# Substitutions in an antibody Fv against a helix-turn-helix protein

The target was a helix-turn-helix DNA binding domain protein.

Target sequence: MVNAAGTAKIRRIAGLRTNKQFADTVGVDPATVSRILAGKTTPGARYIAGCIQAFGLDCFEDLFTVTSSEQDVVA

Starting Fv, numbered sequentially along each chain: VH: EVQLVESGGGLVQPGGSLRLSCAASGFNFPLSLMSWVRQAPGKGPEWVANISPFGSAKHYVDSVKGRFTISRDNAKNSLYLQMNSLRAEDTAVYYCARTTRITRKFGYWGQGTLVTVSS VL: DIQMTQSPSSLSASVGDRVTVTCRASEFIRDGLNWYQQKPGKAPKVLIYAASNLQSGVPSRFSGSGSGTDFTLTISSLQPEDFATYYCQQGKRRPLTFGQGTKLEIK

Predicted starting complex, target first:
């Protein structure tokens, strides 16, 4: 699931003030970002991959919340 | 050249507190997953805690939960461990270490700082 | 928690010997095992990651093998600088755990 507080923190530090700026950075459309951050849609593979490409894999738990079983699965 | 330099260790009585610091240089500390690892005399290392690059995720070994707090200041390239309610079994050399999420190896280590908890 | 058991606890060997150290995980960890060398007064140094990958800058006489629960570190021809304590560490899930170590001594 998305970590809304962590995502907001990264956006503030990276200067990605608008959803459009964030969407352009991660490579998804702004409407998709809006729905995901509002909790209306779960993040798909494109959103996740775009976040990893933009911010690095070590930021994963800043951008997403995980369970114990998800922590055991690392690609 | 990567450097991790720990400080703040010392002798403290049971129930006391210490704050450890780690100064980082030579790598992108603000985007790095960081850990504290300790090693009691004559024993193997024990992972203590980690913190995500922006501090949104923190994890602790069960024996220190509620007593230790990991934190970081990315503007100062610094990692911290606040240790409260110290016990004799917390006696160890404490290392600052960089962890990667994929391999979860400890690829960079500092020299360590000794914490002794004794009455 | 995943317990890591190393064998032997210590061994004596001569320069030039082929040395093996084993590590067993209490549950399946696939290839999620790392090996470290530690000399007295120094921090551990990673040698092998993900069971068999040699860390950059580590001599090729070090190798790792194994998968699942049973893992081996091999030094093909022991050098004077290799006398140290060796630790395995699982990286599959938190808490990340280490073995108790294998001390390699001069015979």
């Amino acid at each position: 699931m998305v970590n809304a507080a962590g995502t907001a923190k990264i956006r503030r530090i990276a200067g990605l003030r608008t959803n459009k700026q964030f969407a352009d950075t991660v490579g998804v459309d702004p409407a998709t970002v809006s729905r995901i951050l509002a909790g209306k849609t779960t993040p798909g593979a494109r959103y996740i991959a775009g976040c990893i490409q933009a911010f690095g894999l070590d930021c994963f738990e800043d951008l997403f919340t995980v369970t114990s079983s998800e922590q055991d699965v690392v690609a | 050249e990567v450097q991790l330099v720990e400080s703040g260790g010392g002798l403290v009585q049971p129930g006391g507190s210490l704050r450890l610091s780690c100064a980082a240089s030579g790598f992108n500390f603000p985007l790095s997953l960081m850990s504290w690892v300790r090693q009691a005399p004559g024993k193997g290392p024990e992972w203590v805690a980690n913190i995500s690059p922006f501090g949104s995720a923190k994890h602790y070994v069960d024996s220190v939960k509620g007593r230790f707090t990991i934190s970081r200041d990315n503007a100062k390239n610094s990692l911290y461990l606040q240790m409260n309610s110290l016990r004799a079994e917390d006696t160890a050399v404490y290392y600052c270490a960089r962890t990667t999420r994929i391999t979860r190896k400890f690829g960079y280590w500092g020299q360590g700082t000794l914490v002794t908890v004794s009455s | 928690d995943i317990q890591m058991t190393q064998s032997p606890s210590s061994l004596s060997a001569s320069v030039g010997d082929r040395v093996t150290v084993t590590c067993r995980a209490s549950e399946f960890i696939r290839d999620g095992l790392n090996w470290y060398q530690q000399k007295p007064g120094k921090a551990p140094k990673v040698l092998i990651y993900a069971a068999s990958n040699l860390q950059s800058g580590v001599p090729s006489r070090f190798s790792g093998s194994g998968s699942g629960t049973d893992f081996t570190l091999t030094i093909s021809s022991l050098q004077p600088e290799d006398f140290a304590t060796y630790y395995c560490q699982q990286g599959k899930r938190r808490p990340l755990t280490f073995g108790q170590g294998t001390k390699l001594e001069i015979k």

All structures and outcomes here were computed by a structural model and remain unverified by experiment.

## Round 1: VH S52Y

VH Ser52, in CDR-H2, had no assignable contacts because the starting Fv could not be placed reliably on the target. In the S52Y variant, the predicted interaction was weakened. The pose remained uncertain, leaving no contacts to explain why.

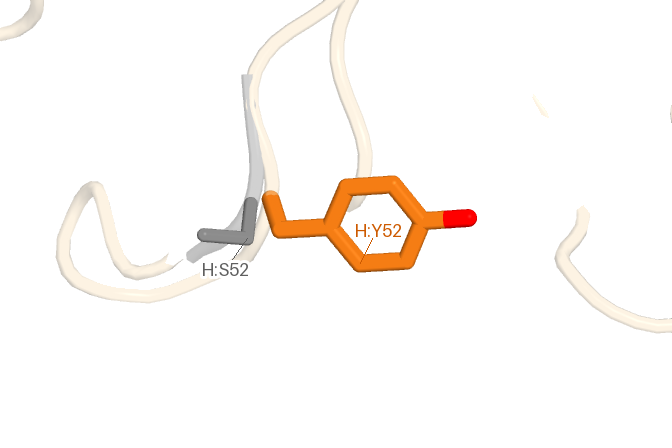
VH S52Y with the old binder overlaid on the new pose, old side chain gray and new orange; target residues, blue in these close-ups, are too distant to appear. These views use one predicted model apiece and draw its polar contacts as dashes; a bond that most other predictions lack is treated as absent in the text.

## Round 2: VH F54M

VH Phe54, also in CDR-H2, likewise had no known partners. The predicted call on F54M was greatly enhanced binding, and it became the running best.

A well-defined pose emerged, with Met54 resting against target Lys9, Ile10, Ile13 and Asp62 and its backbone hydrogen-bonding to Asp62. Flexible methionine probably fitted this partly hydrophobic helical surface better than a rigid ring.

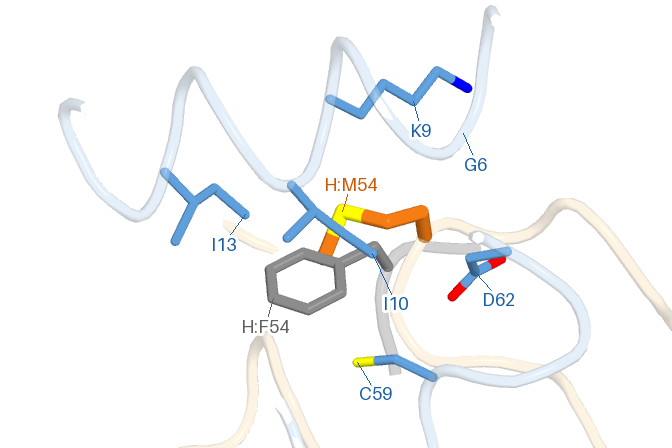
VH F54M with target Lys9, Ile10, Ile13 and Asp62.

## Round 3: VH L31I and VL G91K

VH Leu31 in CDR-H1 lay against target Cys59, while VL Gly91 in CDR-L3 grazed target Ala75. The variant's modelled grip was looser than before, and both substitutions were dropped.

Ile31 only brushed target Asp58 and Cys59, and Lys91 found no lasting partner. Isoleucine's branching near the backbone may have spoiled the packing, but either change could have been responsible.

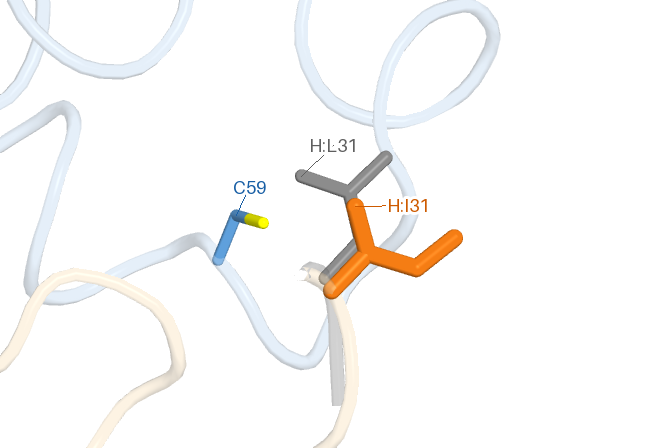
VH L31I with target Cys59.

## Round 4: VH S56D and R101H

VH Ser56 in CDR-H2 hydrogen-bonded to target Asn3 and Asp62. VH Arg101 in CDR-H3 packed against target Leu57 and Asp58, with a backbone hydrogen bond to Asp58 and a salt bridge to Glu61. The pair amounted to a large downgrade in predicted binding and was discarded.

The Fv no longer settled into a reliable pose. Aspartate would put negative charge beside target Asp62, and the shorter, mostly neutral histidine would struggle to keep the salt bridge. Their effects could not be separated.

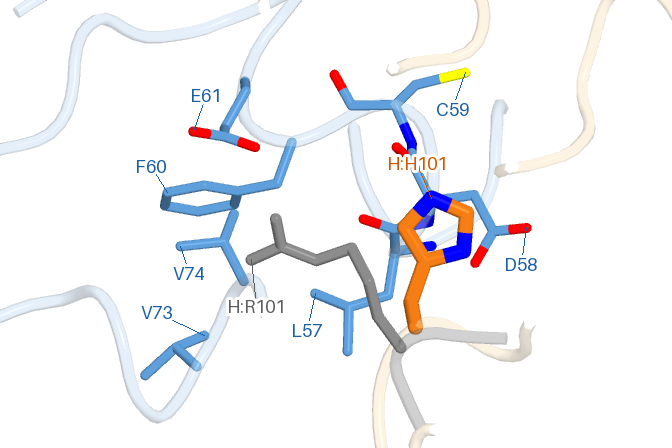
VH R101H overlaid on the earlier pose, with target Leu57, Asp58 and Glu61.

## Round 5: VH S56N

This time VH Ser56, the partner of target Asn3 and Asp62, changed alone. Computationally, the S56N variant bound very unfavorably compared with the running best, so serine stayed.

The pose again became uncertain. Since asparagine is uncharged and can hydrogen-bond, the site probably depended on serine's small size and precisely placed hydroxyl.

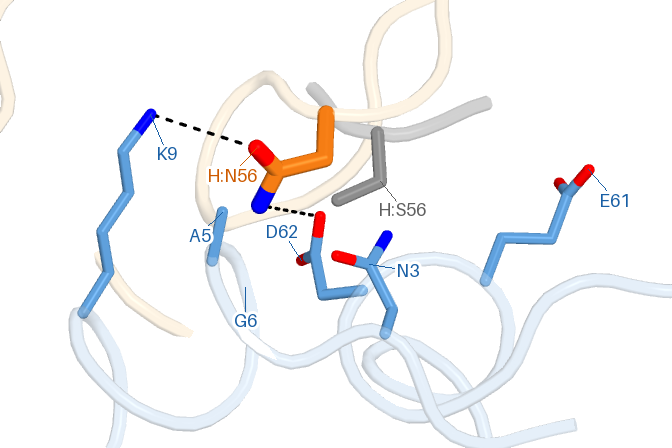
VH S56N with target Asn3, Lys9 and Asp62.

## Round 6: VH T100D and R104N

In CDR-H3, VH Thr100 lightly touched target Asp58, and VH Arg104 skimmed target Val73, Val74 and Ala75. Together, the substitutions were roughly neutral for predicted affinity, and neither was kept.

Asp100 sat near the like charge of target Asp58, while Asn104 packed against Val73. A penalty and a gain may have cancelled, or both may have been small.

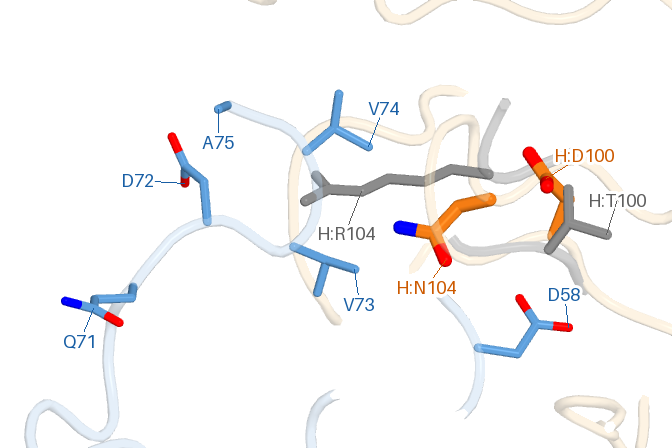
VH T100D and R104N with target Asp58, Val73, Val74 and Ala75.

## Round 7: VH P53T and S56M

VH Pro53 in CDR-H2 rested on target Asp58 and Cys59, and VH Ser56 still bonded to target Asn3 and Asp62. In the double variant, the predicted interaction was severely weakened, and the running best stood.

No dependable pose remained. Losing serine's hydroxyl may have sufficed, given round 5, though removing proline could also have loosened the loop.

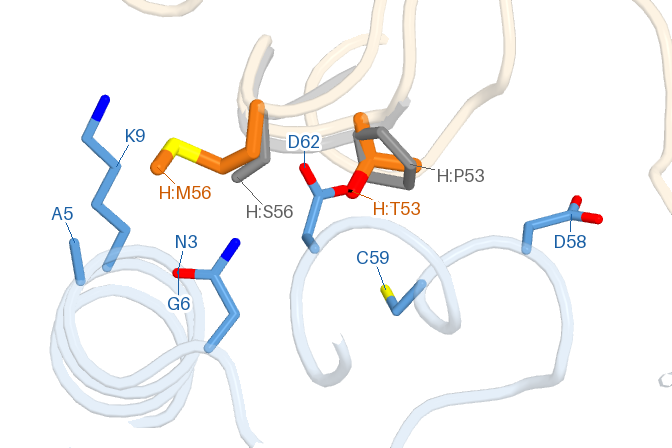
VH P53T and S56M with target Asn3, Asp58, Cys59 and Asp62.

## Round 8: VH L31F

VH Leu31 packed only against target Cys59. The predicted call on L31F was enhanced binding, making it the running best.

Phe31 kept Cys59 and also reached target Ile10, Ile13 and Phe55. The ring apparently covered a hydrophobic patch, shared in part with VH Met54, that neither leucine nor isoleucine had spanned.

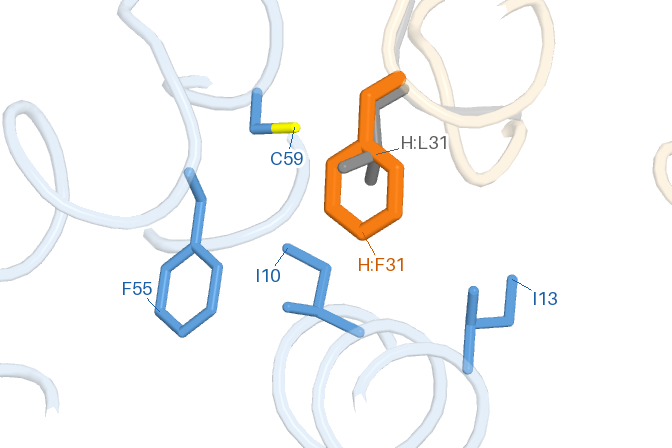
VH L31F with target Ile10, Ile13, Phe55 and Cys59.

## Round 9: VH L33D

VH Leu33 in CDR-H1 lay against target Asp58 and hydrogen-bonded to it through the backbone. The L33D variant's modelled grip was far looser than before, and it was set aside.

The model could no longer place the Fv with confidence. Repulsion between the new carboxylate and target Asp58 was the likely cause.

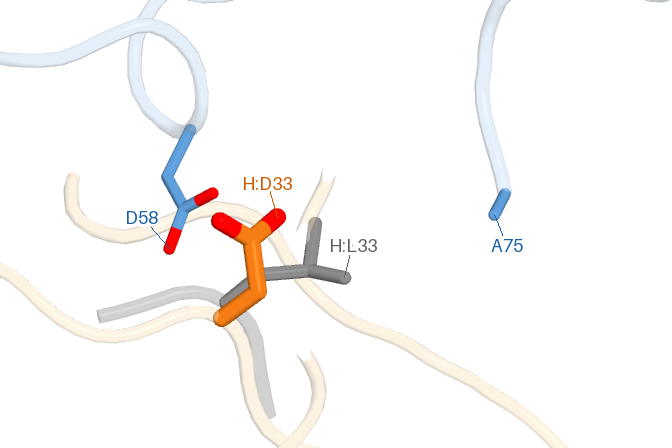
VH L33D overlaid on the earlier pose, with target Asp58 and Ala75.

## Round 10: VH S52N

In the running best, VH Ser52 hydrogen-bonded to target Asp62. S52N proved a major downgrade in predicted binding and was not retained.

Asn52 bonded to target Glu61 instead, and VH His59 lost its own hydrogen bond to Glu61. The larger side chain seemed to disrupt a closely fitted polar network. Tyrosine had also fared worse here, although without a pose to interpret.

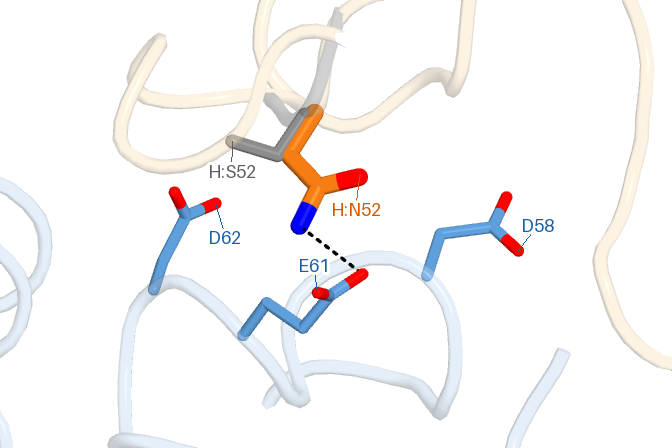
VH S52N with target Asp58, Glu61 and Asp62.

## Round 11: VH L33T

VH Leu33, still packed and backbone-bonded to target Asp58, became threonine. Computationally, this variant bound comparably to the running best, which stayed in place.

Thr33 hydrogen-bonded to target Asp58, but leucine's packing disappeared, as did that of VH Ile102 on target Leu57. These changes may have balanced out. A neutral polar group appeared tolerable where a negative one had not been.

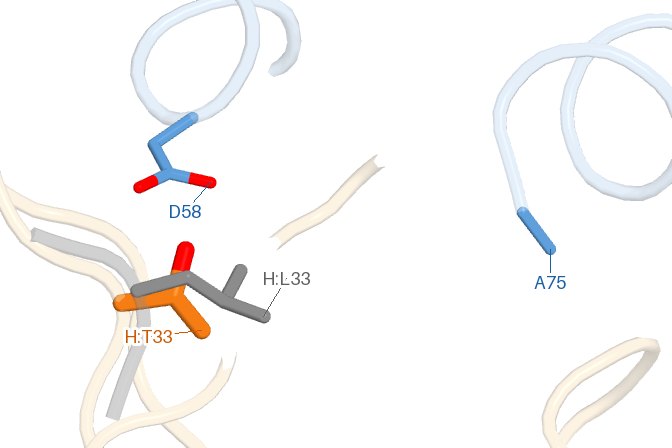
VH L33T with target Asp58 and Ala75.

## Round 12: VH T100A

VH Thr100 made only glancing contact with target Asp58. The T100A substitution reduced predicted affinity and was dropped.

Ala100 had no persistent target contact. So small a loss hardly explained the result, particularly as aspartate had been tolerated alongside R104N. A polar side chain here may have helped support CDR-H3.

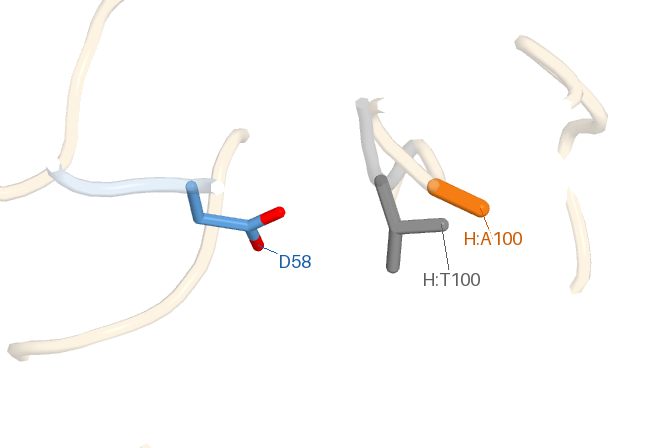
VH T100A with target Asp58.

## Round 13: VH G55L

VH Gly55 in CDR-H2 just reached target Asp62. In the G55L variant, the predicted interaction was greatly weakened, so glycine remained.

The pose became unreliable, and the cause was unclear. A branched hydrophobic side chain may have been ill suited to this charged edge of the interface.

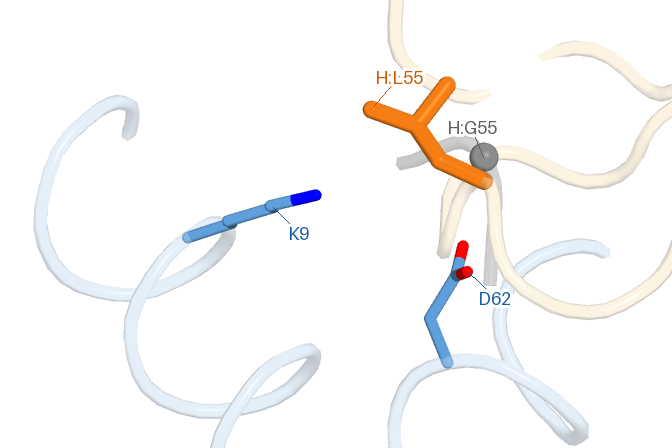
VH G55L overlaid on the earlier pose, with target Lys9 and Asp62.

## Round 14: VH I102R and VL K92Y

VH Ile102 in CDR-H3 packed against target Leu57, while VL Lys92 in CDR-L3 had no stable contact. The predicted call on the pair was enhanced binding, and both entered the running best.

Arg102 still lay against target Leu57, and Tyr92 formed a backbone-to-backbone hydrogen bond with target Val74. VL Arg30 gained a hydrogen bond to the backbone of target Ala75, although VH Leu33 lost its backbone bond to Asp58. A firmer hold on the target's C-terminal tail was a plausible explanation, but neither substitution was tested alone.

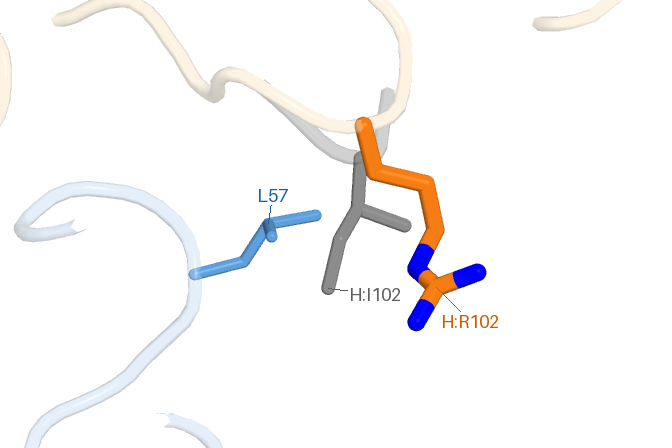
VH I102R with target Leu57.

## Round 15: VH R102S

The newly added VH Arg102 rested on target Leu57. With R102S, the modelled grip was about as tight as before, and arginine was kept.

Ser102 only brushed target Leu57, Val74 and Ala75. This tolerance suggested that arginine was not essential and that the previous gain may have owed more to VL Tyr92.

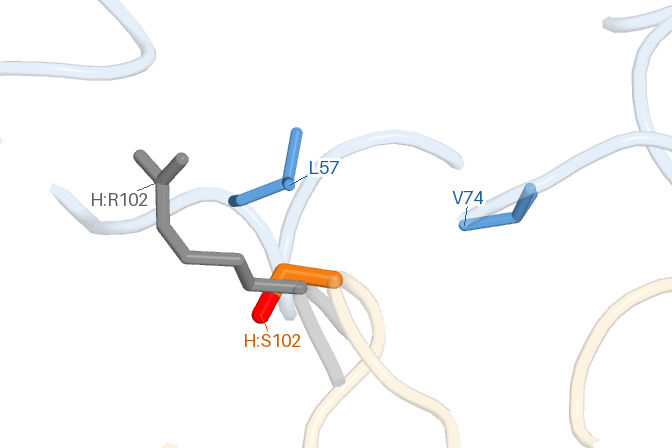
VH R102S with target Leu57 and Val74.

## Round 16: VH L33Y and G55E

VH Leu33 now only packed against target Asp58, and VH Gly55 grazed target Asp62. The pair was an upgrade in predicted binding and became the running best.

Tyr33 restored the backbone bond to target Asp58, packed against Asp58 and Glu61, and hydrogen-bonded to Glu61. VH Arg104 gained a salt bridge to Glu61, while VH His59 lost its bond there. Glu55 made only slight contact with target Asp62, so glycine was evidently replaceable, perhaps by a side chain at ease in water. The new contacts pointed toward tyrosine, but the credit could not be assigned.

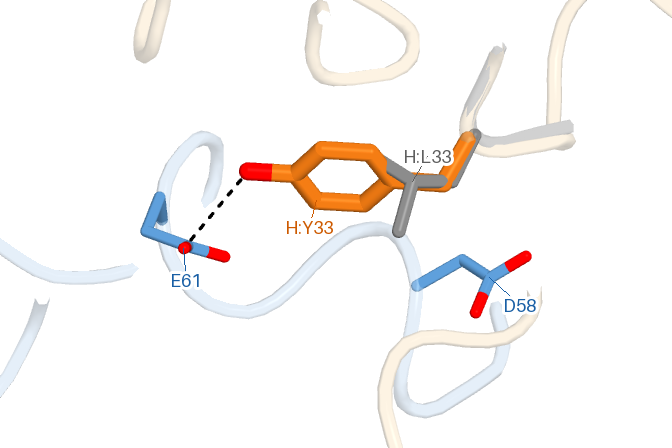
VH L33Y with target Asp58 and Glu61.

## The overall best design

The round 16 design was the best overall, carrying VH L31F, L33Y, F54M, G55E and I102R with VL K92Y. It had a confident pose and far better predicted binding than the starting Fv.

Final sequence: VH: EVQLVESGGGLVQPGGSLRLSCAASGFNFPFSYMSWVRQAPGKGPEWVANISPMESAKHYVDSVKGRFTISRDNAKNSLYLQMNSLRAEDTAVYYCARTTRRTRKFGYWGQGTLVTVSS VL: DIQMTQSPSSLSASVGDRVTVTCRASEFIRDGLNWYQQKPGKAPKVLIYAASNLQSGVPSRFSGSGSGTDFTLTISSLQPEDFATYYCQQGYRRPLTFGQGTKLEIK

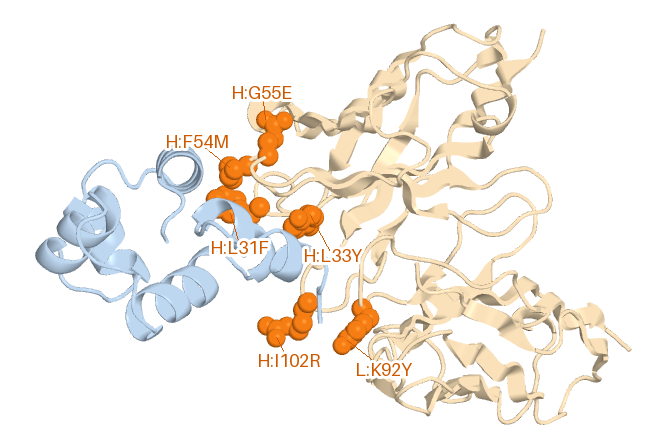
The final complex, with the target pale blue, the binder pale orange and side chains that differ from the start as orange spheres.

## What this target wants from a binder

The predictions favored hydrophobic cover for target Ile10, Ile13, Phe55 and Cys59, supplied by an aromatic ring at VH 31 and flexible methionine at VH 54, with VH Pro30 and Pro53 alongside.

For the acidic stretch, they favored hydrogen-bond donors and positive charge. Small serines at VH 52 and 56 held target Asp62, while VH Tyr33, Arg101 and Arg104 engaged Glu61, the first two also bonding to Asp58. At the target's tail, VL Tyr92 and Arg94 made backbone hydrogen bonds with Val74 and Asp72, and Arg94 added a salt bridge to Asp72.

VH 102 appeared permissive. The predictions argued against enlarging either serine, placing negative charge at VH 33, putting leucine at VH 55 or trimming VH Thr100 to alanine.